# Reshaping a minibinder against cytidylate kinase

The target was cytidylate kinase from Methanococcus maripaludis.

Target sequence: MIITVGGLPGTGTTTTSKLLSEKYGLNHVCAGFIFRDMAKEMNMTLQEFSSYAETNTEVDNEIDRRQVEAAQSGDLILEGRLAGWILKRSDIKPDLSIWLKADPMVRCIRISERENENVDLALEKMISREASEKKRYKEIYNIEIDDLSIYDLTIESSKWDAKGVFNIIEKAIDNLKA

Starting binder sequence: SRSYSSRSKRELLTALSAFIRYFGGGSSISELHELFIQFFGEDNEDVRDMTREEFEELYREYEEERRQ

Predicted structure:
């Protein structure tokens, strides 16, 4: 079983991926775990490897290649904003591809852990950063991150707690055609 | 609260940038702080001992730089 879980920061992808990994016995993989493994292979601290990656764009390519390799073994949850796109480009068809979304204000509040007070500037910064990242994904990867058509299931995660989002996905998995 | 040299601050921002790129999907600021220490703290004492307030300031500076 291969599942992808994507979303922007503040949508709950990590919590959802952990719960699904535990429930279905799936290996939880994200770019961060691969990045850490690569740093160890090169005998670098994560800080040293972070500096290395800034000037060595092949790090991103290798991380993407390793995500595809992990998915070929099956029994995987691939977590990440690009996870669904990475598999689509590699001709690996996940059993379920999921995108978690939430209103920008909700995501901003979740990320900052602030109530609505003093949030307007943080919201502007987050929107600006996300627009820049969207442009970067298009320029470097030729990916339109706002194109949700590749996902089987899109969930507005602000309407439920983490358990509620998990229960929706669990029901979707349990009703997959054999 | 600690003041970091310009070089140490740059290295911390580089580490945070990589962390957010590869680890930081969907997480709250408290979760990001905990995960940042978990992954980067074993081999960097500036990270290992970083308070929540110091992390929030570093994160704010990270956001400022990405607008450039």
């Amino acid at each position: 079983m291969i599942i992808t879980v994507g979303g922007l920061p503040g949508t709950g992808t990590t919590t959802t991926s952990k719960l699904l990994s535990e429930k279905y016995g799936l290996n939880h993989v994200c770019a961060g775990f691969i990045f850490r493994d690569m740093a160890k292979e090169m005998n670098m601290t994560l800080q040293e490897f972070s500096s290395y990656a800034e000037t060595n764009t092949e790090v991103d390519n290798e991380i993407d290649r390793r995500q595809v390799e992990a998915a070929q073994s099956g029994d995987l949850i691939l977590e990440g904003r690009l996870a669904g796109w990475i598999l689509k480009r590699s001709d690996i068809k996940p059993d379920l591809s999921i995108w978690l979304k939430a209103d920008p204000m909700v995501r901003c509040i979740r990320i900052s852990e602030r109530e609505n007070e003093n949030v307007d500037l943080a919201l502007e910064k987050m929107i600006s950063r996300e627009a820049s990242e969207k442009k970067r994904y298009k320029e470097i990867y030729n990916i339109e991150i706002d194109d949700l058509s590749i996902y089987d299931l899109t969930i507005e995660s602000s309407k439920w707690d983490a358990k509620g989002v998990f229960n929706i996905i669990e029901k979707a998995i349990d009703n997959l055609k054999a | 609260s600690r003041s970091y040299s310009s070089r140490s601050k740059r290295e911390l921002l580089t580490a945070l940038s990589a962390f957010i790129r590869y680890f930081g999907g969907g997480s709250s600021i408290s979760e990001l702080h905990e995960l940042f220490i978990q992954f980067f703290g074993e081999d960097n004492e500036d990270v290992r001992d970083m308070t929540r307030e110091e992390f929030e300031e570093l994160y704010r500076e990270y956001e400022e730089e990405r607008r450039q």

Every structure and binding outcome here was computed, with no measured affinity behind it.

## Ser28 to Asp

The first round changed binder Ser28 to Asp, and expected binding stayed about the same. This loop serine had hydrogen-bonded to the target's Glu113. Aspartate instead put a like charge near that glutamate and leaned against target Arg110, so losses and gains may have balanced. The starting design remained the current lead.

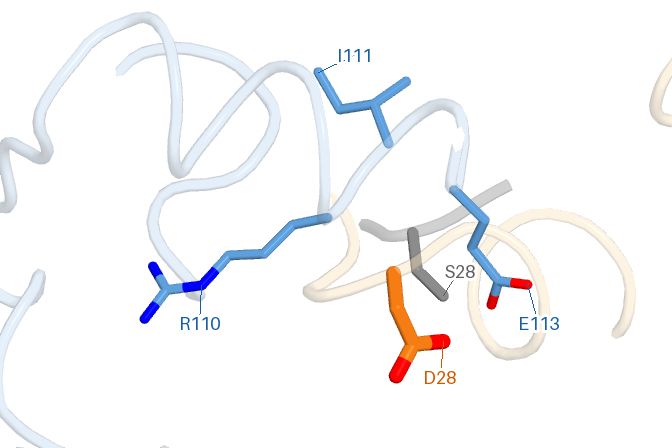
Binder Ser28 to Asp, with the old side chain gray, the new one orange, and target Arg110, Ile111 and Glu113 blue. Dashes in these pictures mark polar contacts in a single prediction; some don't hold up in repeat predictions, and the text doesn't count them.

## Ala15 to Asp

Changing Ala15 to Asp, in the binder's first helix, was expected to give a weaker binder. Alanine had only grazed target Gln47 and Ser50. A larger, charged group may have fitted poorly there, but the variant could not be placed reliably on the target. It was dropped.

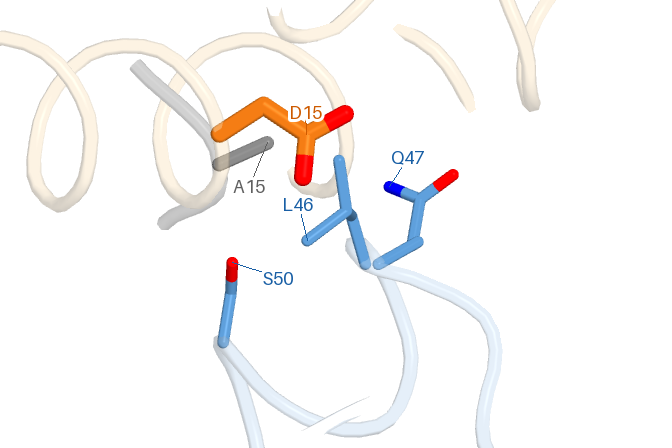
Binder Ala15 to Asp, beside target Leu46, Gln47 and Ser50.

## Gly26 to Asp

With Gly26 to Asp, the binder was expected to be neither stronger nor weaker. The loop glycine had brushed target Pro9 and Gly10, whereas aspartate hydrogen-bonded to the target backbone from Gly10 through Thr13. Elsewhere, binder Arg66 lost its salt bridge to target Glu133, possibly offsetting the new bonds. Glycine stayed.

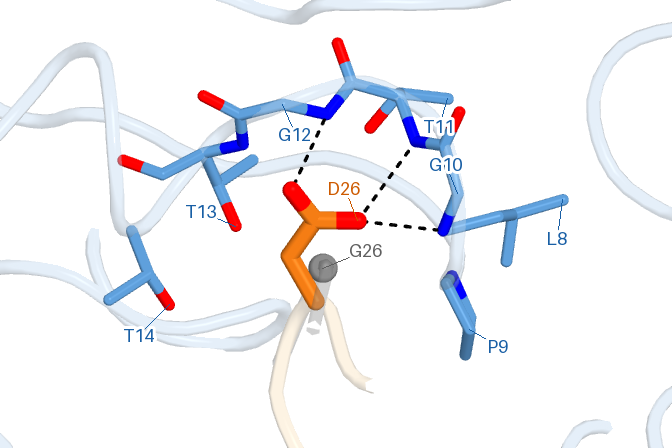
Binder Gly26 to Asp, with the target stretch from Leu8 to Thr14.

## Gly26 to Ile

At the same binder position, Gly26 to Ile also left predicted binding about level. Isoleucine made a backbone-to-backbone hydrogen bond with target Gly10, but its hydrophobic side chain found no steady packing. The bridge from binder Arg66 to target Glu133 again disappeared, and the substitution was not kept.

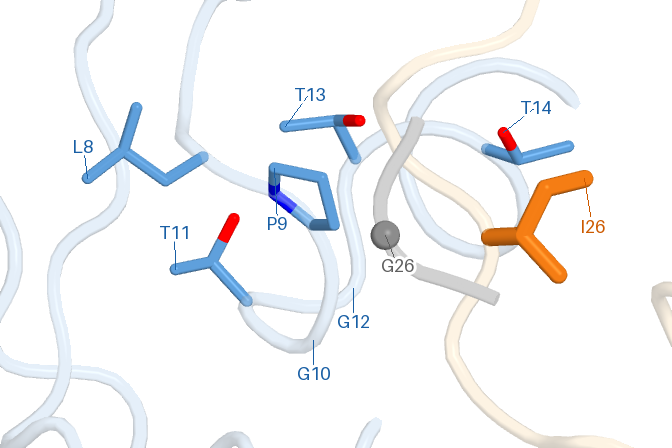
Binder Gly26 to Ile, with target Leu8 through Thr14.

## Asp43 to Tyr

Next came Asp43 to Tyr in the binder's second helix, and a weaker binder was expected. Aspartate had rested against target Thr45. The aromatic ring may have been too bulky, although no dependable model of the complex emerged to show it. The starting design kept its place.

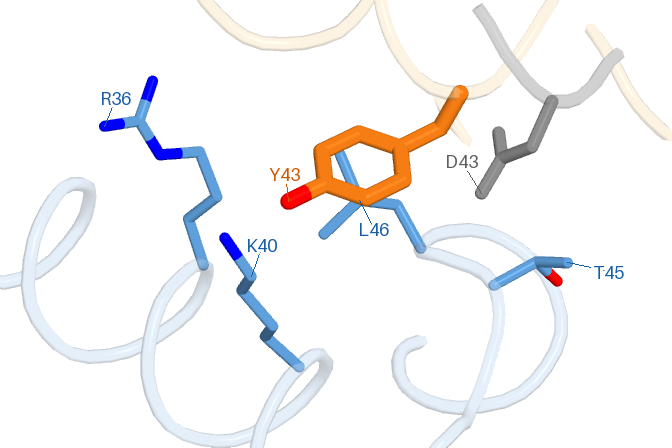
Binder Asp43 to Tyr, near target Arg36, Lys40, Thr45 and Leu46.

## Ser27 to Asp

The binder loop substitution Ser27 to Asp was expected to make a stronger binder. Serine had scarcely reached target Gly10 and Ile111. Aspartate hydrogen-bonded to the backbone of target Gly10, Thr11 and Gly12, and nestled against Gly12. Glycine-rich kinase loops commonly cradle phosphate with their backbone amides, so a carboxylate plausibly suited this spot. This design became the current lead.

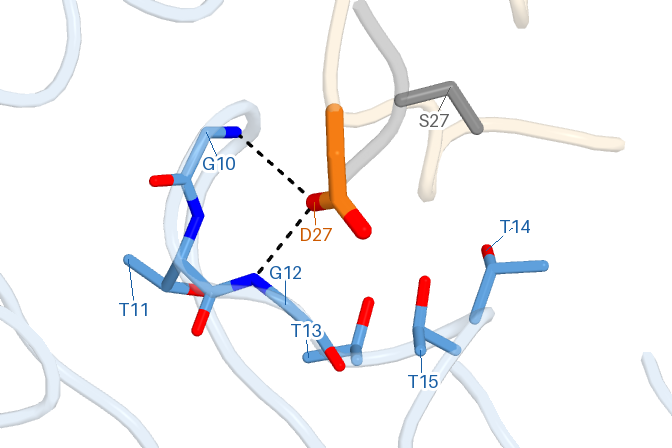
Binder Ser27 to Asp, with target Gly10 through Thr15.

## Gly24 to Asp, Ser30 to Asn and Phe40 to Asn

This round combined Gly24 to Asp, Ser30 to Asn and Phe40 to Asn, yielding a binder expected to be weaker. In the current lead, binder Gly24 had hydrogen-bonded through its backbone to target Arg81, binder Ser30 had bonded to target Glu113, and binder Phe40 had lain against target Leu46. The variant had no trustworthy placement, and no single substitution could be blamed. All were discarded.

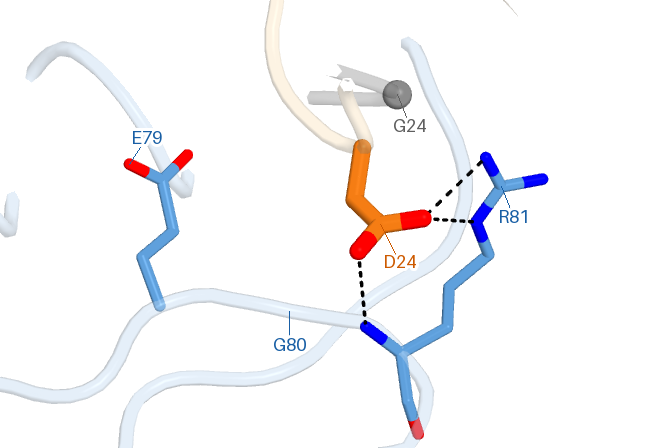
Binder Gly24 to Asp, beside target Glu79, Gly80 and Arg81.

## Thr14 to Ile

On its own, Thr14 to Ile in the binder's first helix gave what was predicted to be probably a weaker binder. Isoleucine kept threonine's packing against target Ser50 and Ser51 and added Glu54. However, binder Phe23 and Phe39 lost contact with target Gly32 and Arg36, respectively, which may have outweighed that addition. The current lead was unchanged.

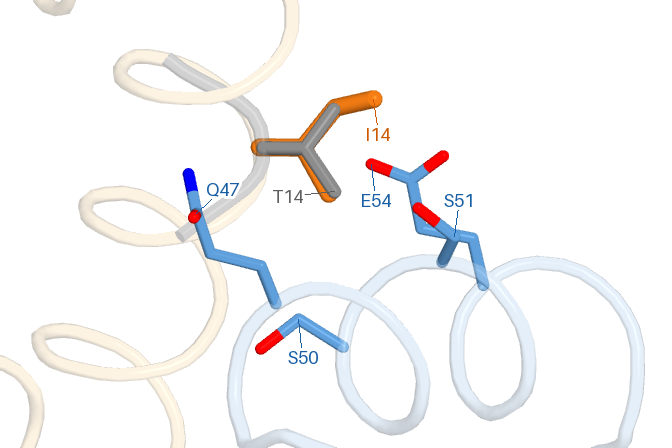
Binder Thr14 to Ile, facing target Gln47, Ser50, Ser51 and Glu54.

## Ile29 to Arg

A weaker binder was also expected, with some doubt, from Ile29 to Arg in the binder's loop. Arginine preserved the backbone hydrogen bond to target Ile111 and added packing against target Ile111 and Glu113, without forming a salt bridge. Meanwhile binder Glu63 lost its bridge to target Arg129, a possible cost. The substitution was set aside.

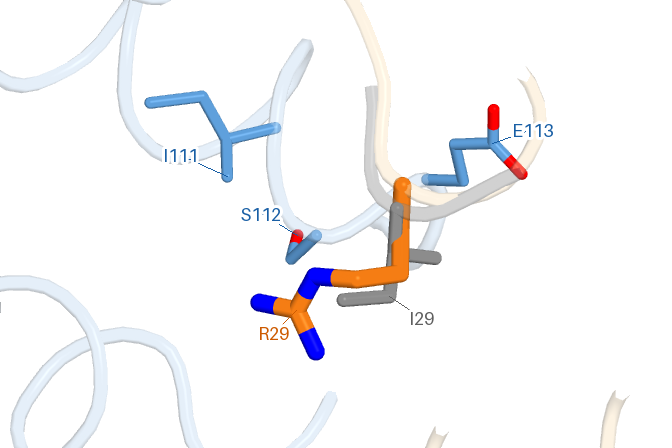
Binder Ile29 to Arg, alongside target Ile111, Ser112 and Glu113.

## Gly25 to Ser

Changing binder Gly25 to Ser probably weakened predicted binding. Serine kept the backbone hydrogen bond to target Thr14, added one to Thr13, and touched target Glu79. Those gains did not explain the result. Perhaps the loop needed glycine's flexibility, or the renewed loss of binder Glu63's bridge to target Arg129 mattered. Glycine was retained.

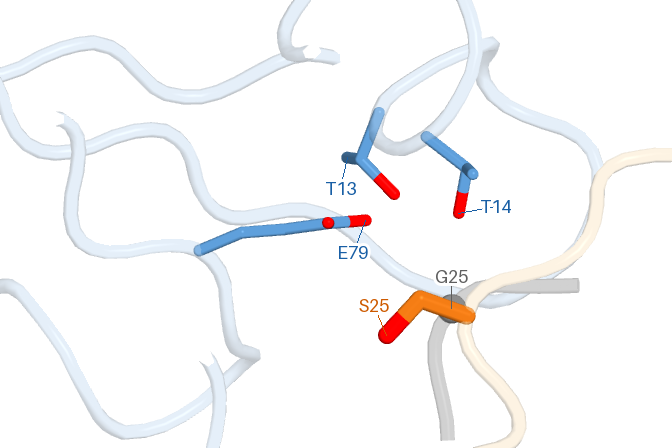
Binder Gly25 to Ser, with target Thr13, Thr14 and Glu79.

## Thr14 to Ile, Ile29 to Glu and Phe40 to Tyr

Together, Thr14 to Ile, Ile29 to Glu and Phe40 to Tyr were expected to produce a stronger binder. Binder Ile14 again extended its packing to target Glu54. Binder Glu29 traded the backbone bond with target Ile111 for a hydrogen bond to target Thr15. Binder Tyr40 kept an aromatic ring against target Leu46, reached Gln47, and hydrogen-bonded to Ser50, as its added hydroxyl allowed.

The binder also shifted on the target. Since Ile14 alone had looked unfavorable, the benefit presumably came from its companions or from the combination. All three were carried forward.

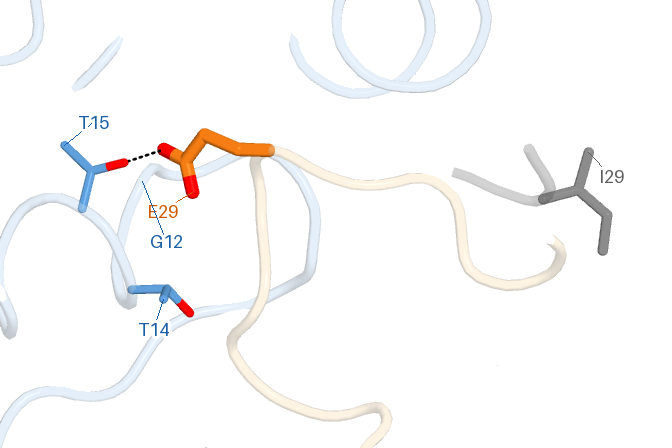
Binder Ile29 to Glu near target Gly12, Thr14 and Thr15, with the old binder overlaid on the new pose.

## Arg60 to Glu

With Arg60 to Glu in its fourth helix, the binder was expected to be stronger than the current lead. Neither side chain made a lasting contact with the target, though nearby binder Glu63 gained a hydrogen bond to target Ser132. The effect was presumably indirect: a more negative helix may have sat better near target Lys125 and Arg129. The substitution was kept.

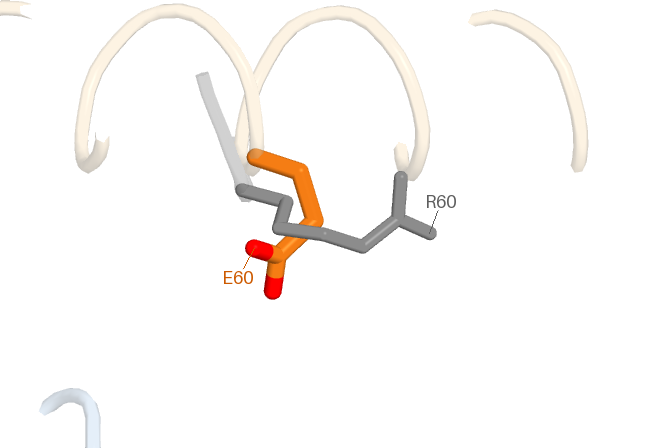
Binder Arg60 to Glu, with no target residue near enough to draw.

## Tyr59 to Leu

One position earlier, Tyr59 to Leu was expected to leave the binder weaker. Tyrosine had lain against target Arg129, which leucine hardly reached. The binder moved, and its Glu56 lost salt bridges to target Lys125 and Arg129. A broad aromatic face suits arginine and may have steadied this helix, and tyrosine stayed.

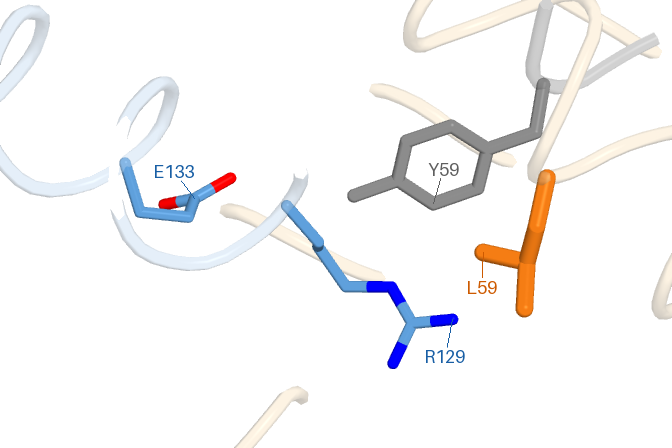
Binder Tyr59 to Leu, beside target Arg129 and Glu133.

## Arg7 to Lys, Phe39 to Glu and Glu45 to Pro

A binder of about equal strength was expected from Arg7 to Lys, Phe39 to Glu and Glu45 to Pro together. Binder Glu39 formed a salt bridge with target Arg36, which phenylalanine had only skimmed. Binder positions 7 and 45 had no persistent target contact before or after. The new charge pair brought no net gain in this company, and the current lead stood.

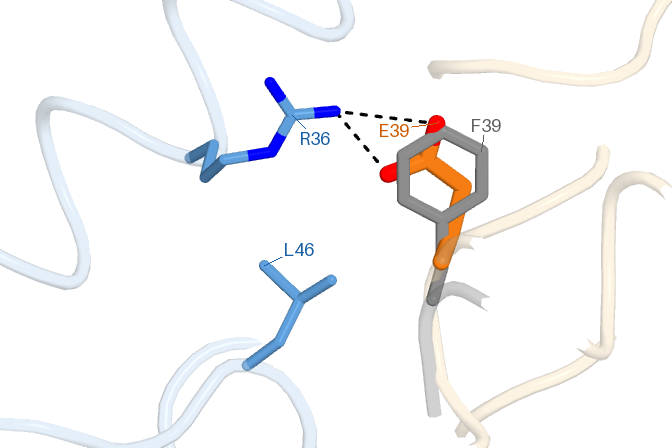
Binder Phe39 to Glu, with target Arg36 and Leu46.

## Arg21 to Val, Glu56 to Tyr and Arg66 to Ser

The design carrying Arg21 to Val, Glu56 to Tyr and Arg66 to Ser was expected to be a far weaker binder. Each substitution removed charge pairing: binder Arg21 with target Asp60, binder Glu56 with target Lys125 and Arg129, and binder Arg66 with target Glu133. Valine and serine made only glancing contacts, tyrosine settled against target Arg114, and the binder shifted. The lost salt bridges were a likely cause, though their shares could not be separated. None of the substitutions was kept.

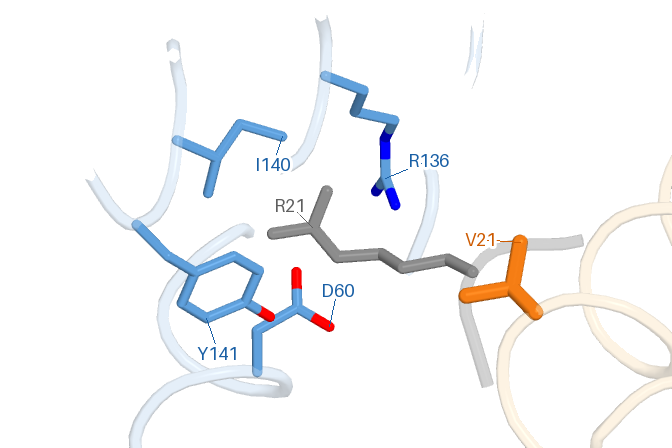
Binder Arg21 to Val, among target Asp60, Arg136, Ile140 and Tyr141.

## Glu63 to His

For Glu63 to His in the binder's fourth helix, the expectation was a weaker binder. Glutamate had hydrogen-bonded to target Ser132 despite the like charge of target Glu133. Histidine lost that bond and rested against target Arg129 and Glu133. The binder moved and its Glu56 lost its salt bridges, apparently costing more than any relief from repulsion. Glutamate stayed.

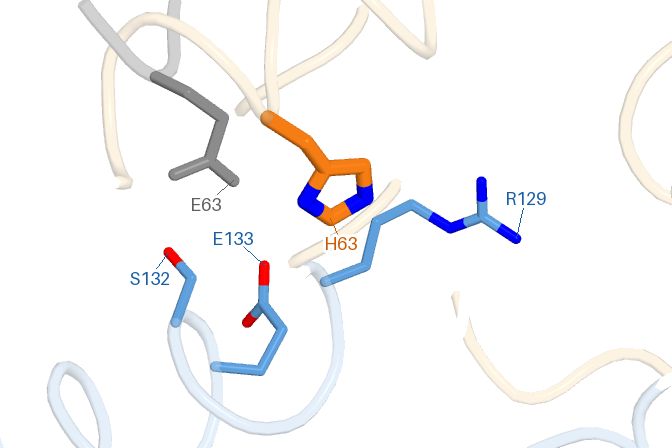
Binder Glu63 to His, with target Arg129, Ser132 and Glu133.

## Gly24 to Phe

Changing Gly24 to Phe in the binder's loop was expected to give a much weaker binder. Glycine's backbone hydrogen bond to target Arg81 gave way to packing against target Glu79 and Gly80. The binder was displaced, its Ile14 losing target Ser51 and Glu54, and its Glu56 losing target Lys125. The ring seemingly could not fit without disturbing distant contacts, and it was rejected.

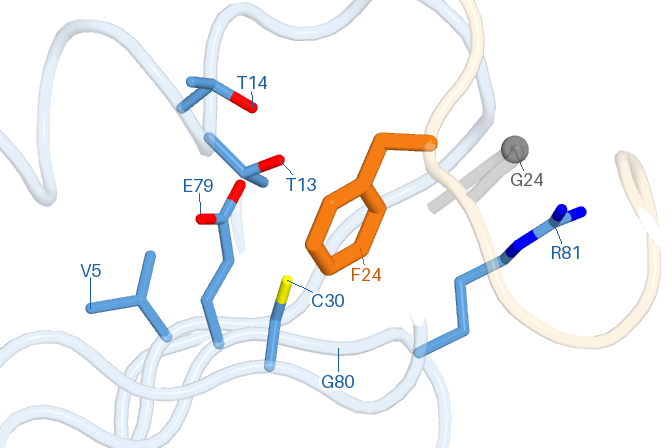
Binder Gly24 to Phe near target Thr13, Thr14, Glu79, Gly80 and Arg81, with the old binder overlaid on the new pose.

## The substitutions carried forward

The best design overall carried Thr14 to Ile, Ser27 to Asp, Ile29 to Glu, Phe40 to Tyr and Arg60 to Glu. It was expected to be a far stronger binder than the starting design, with moderate confidence in its modelled interface.

Final binder sequence: SRSYSSRSKRELLIALSAFIRYFGGGDSESELHELFIQFYGEDNEDVRDMTREEFEELYEEYEEERRQ

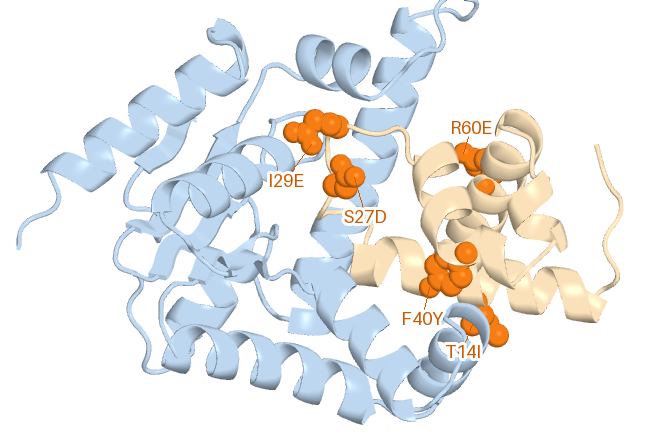
The whole final complex, with the target pale blue, the binder pale orange, and side chains that differ from the start as orange spheres.

## What the predictions favored

The predictions favored hydrophobic and aromatic side chains against the target's helices. Binder Tyr22, Phe23 and Tyr40 between them covered target Phe35, Leu46 and Ile63, with the tyrosines hydrogen-bonding to target Asp60 and Ser50. Binder Ile14 and Ala18 also met target Ser50, while binder Arg21 supplied a positive partner for target Asp60.

In the binder's loop, they favored glycine at 24, probably glycine at 25, and aspartate at 27, although that aspartate's early bonds were no longer among the final design's steady contacts. Binder Glu29 was supported only as part of a combination, as were Ile14 and Tyr40.

Along the binder's fourth helix, they favored acidic Glu56 for target Lys125 and Arg129, aromatic Tyr59 against that arginine, Glu63 for target Ser132, and basic Arg66 for target Glu133. Glutamate was preferred over arginine at binder position 60, even without direct contact.

They argued against bulk at binder position 24, aspartate at 15, tyrosine at 43, and stripping away established salt bridges. New local contacts often failed to improve predicted binding when contacts elsewhere were lost.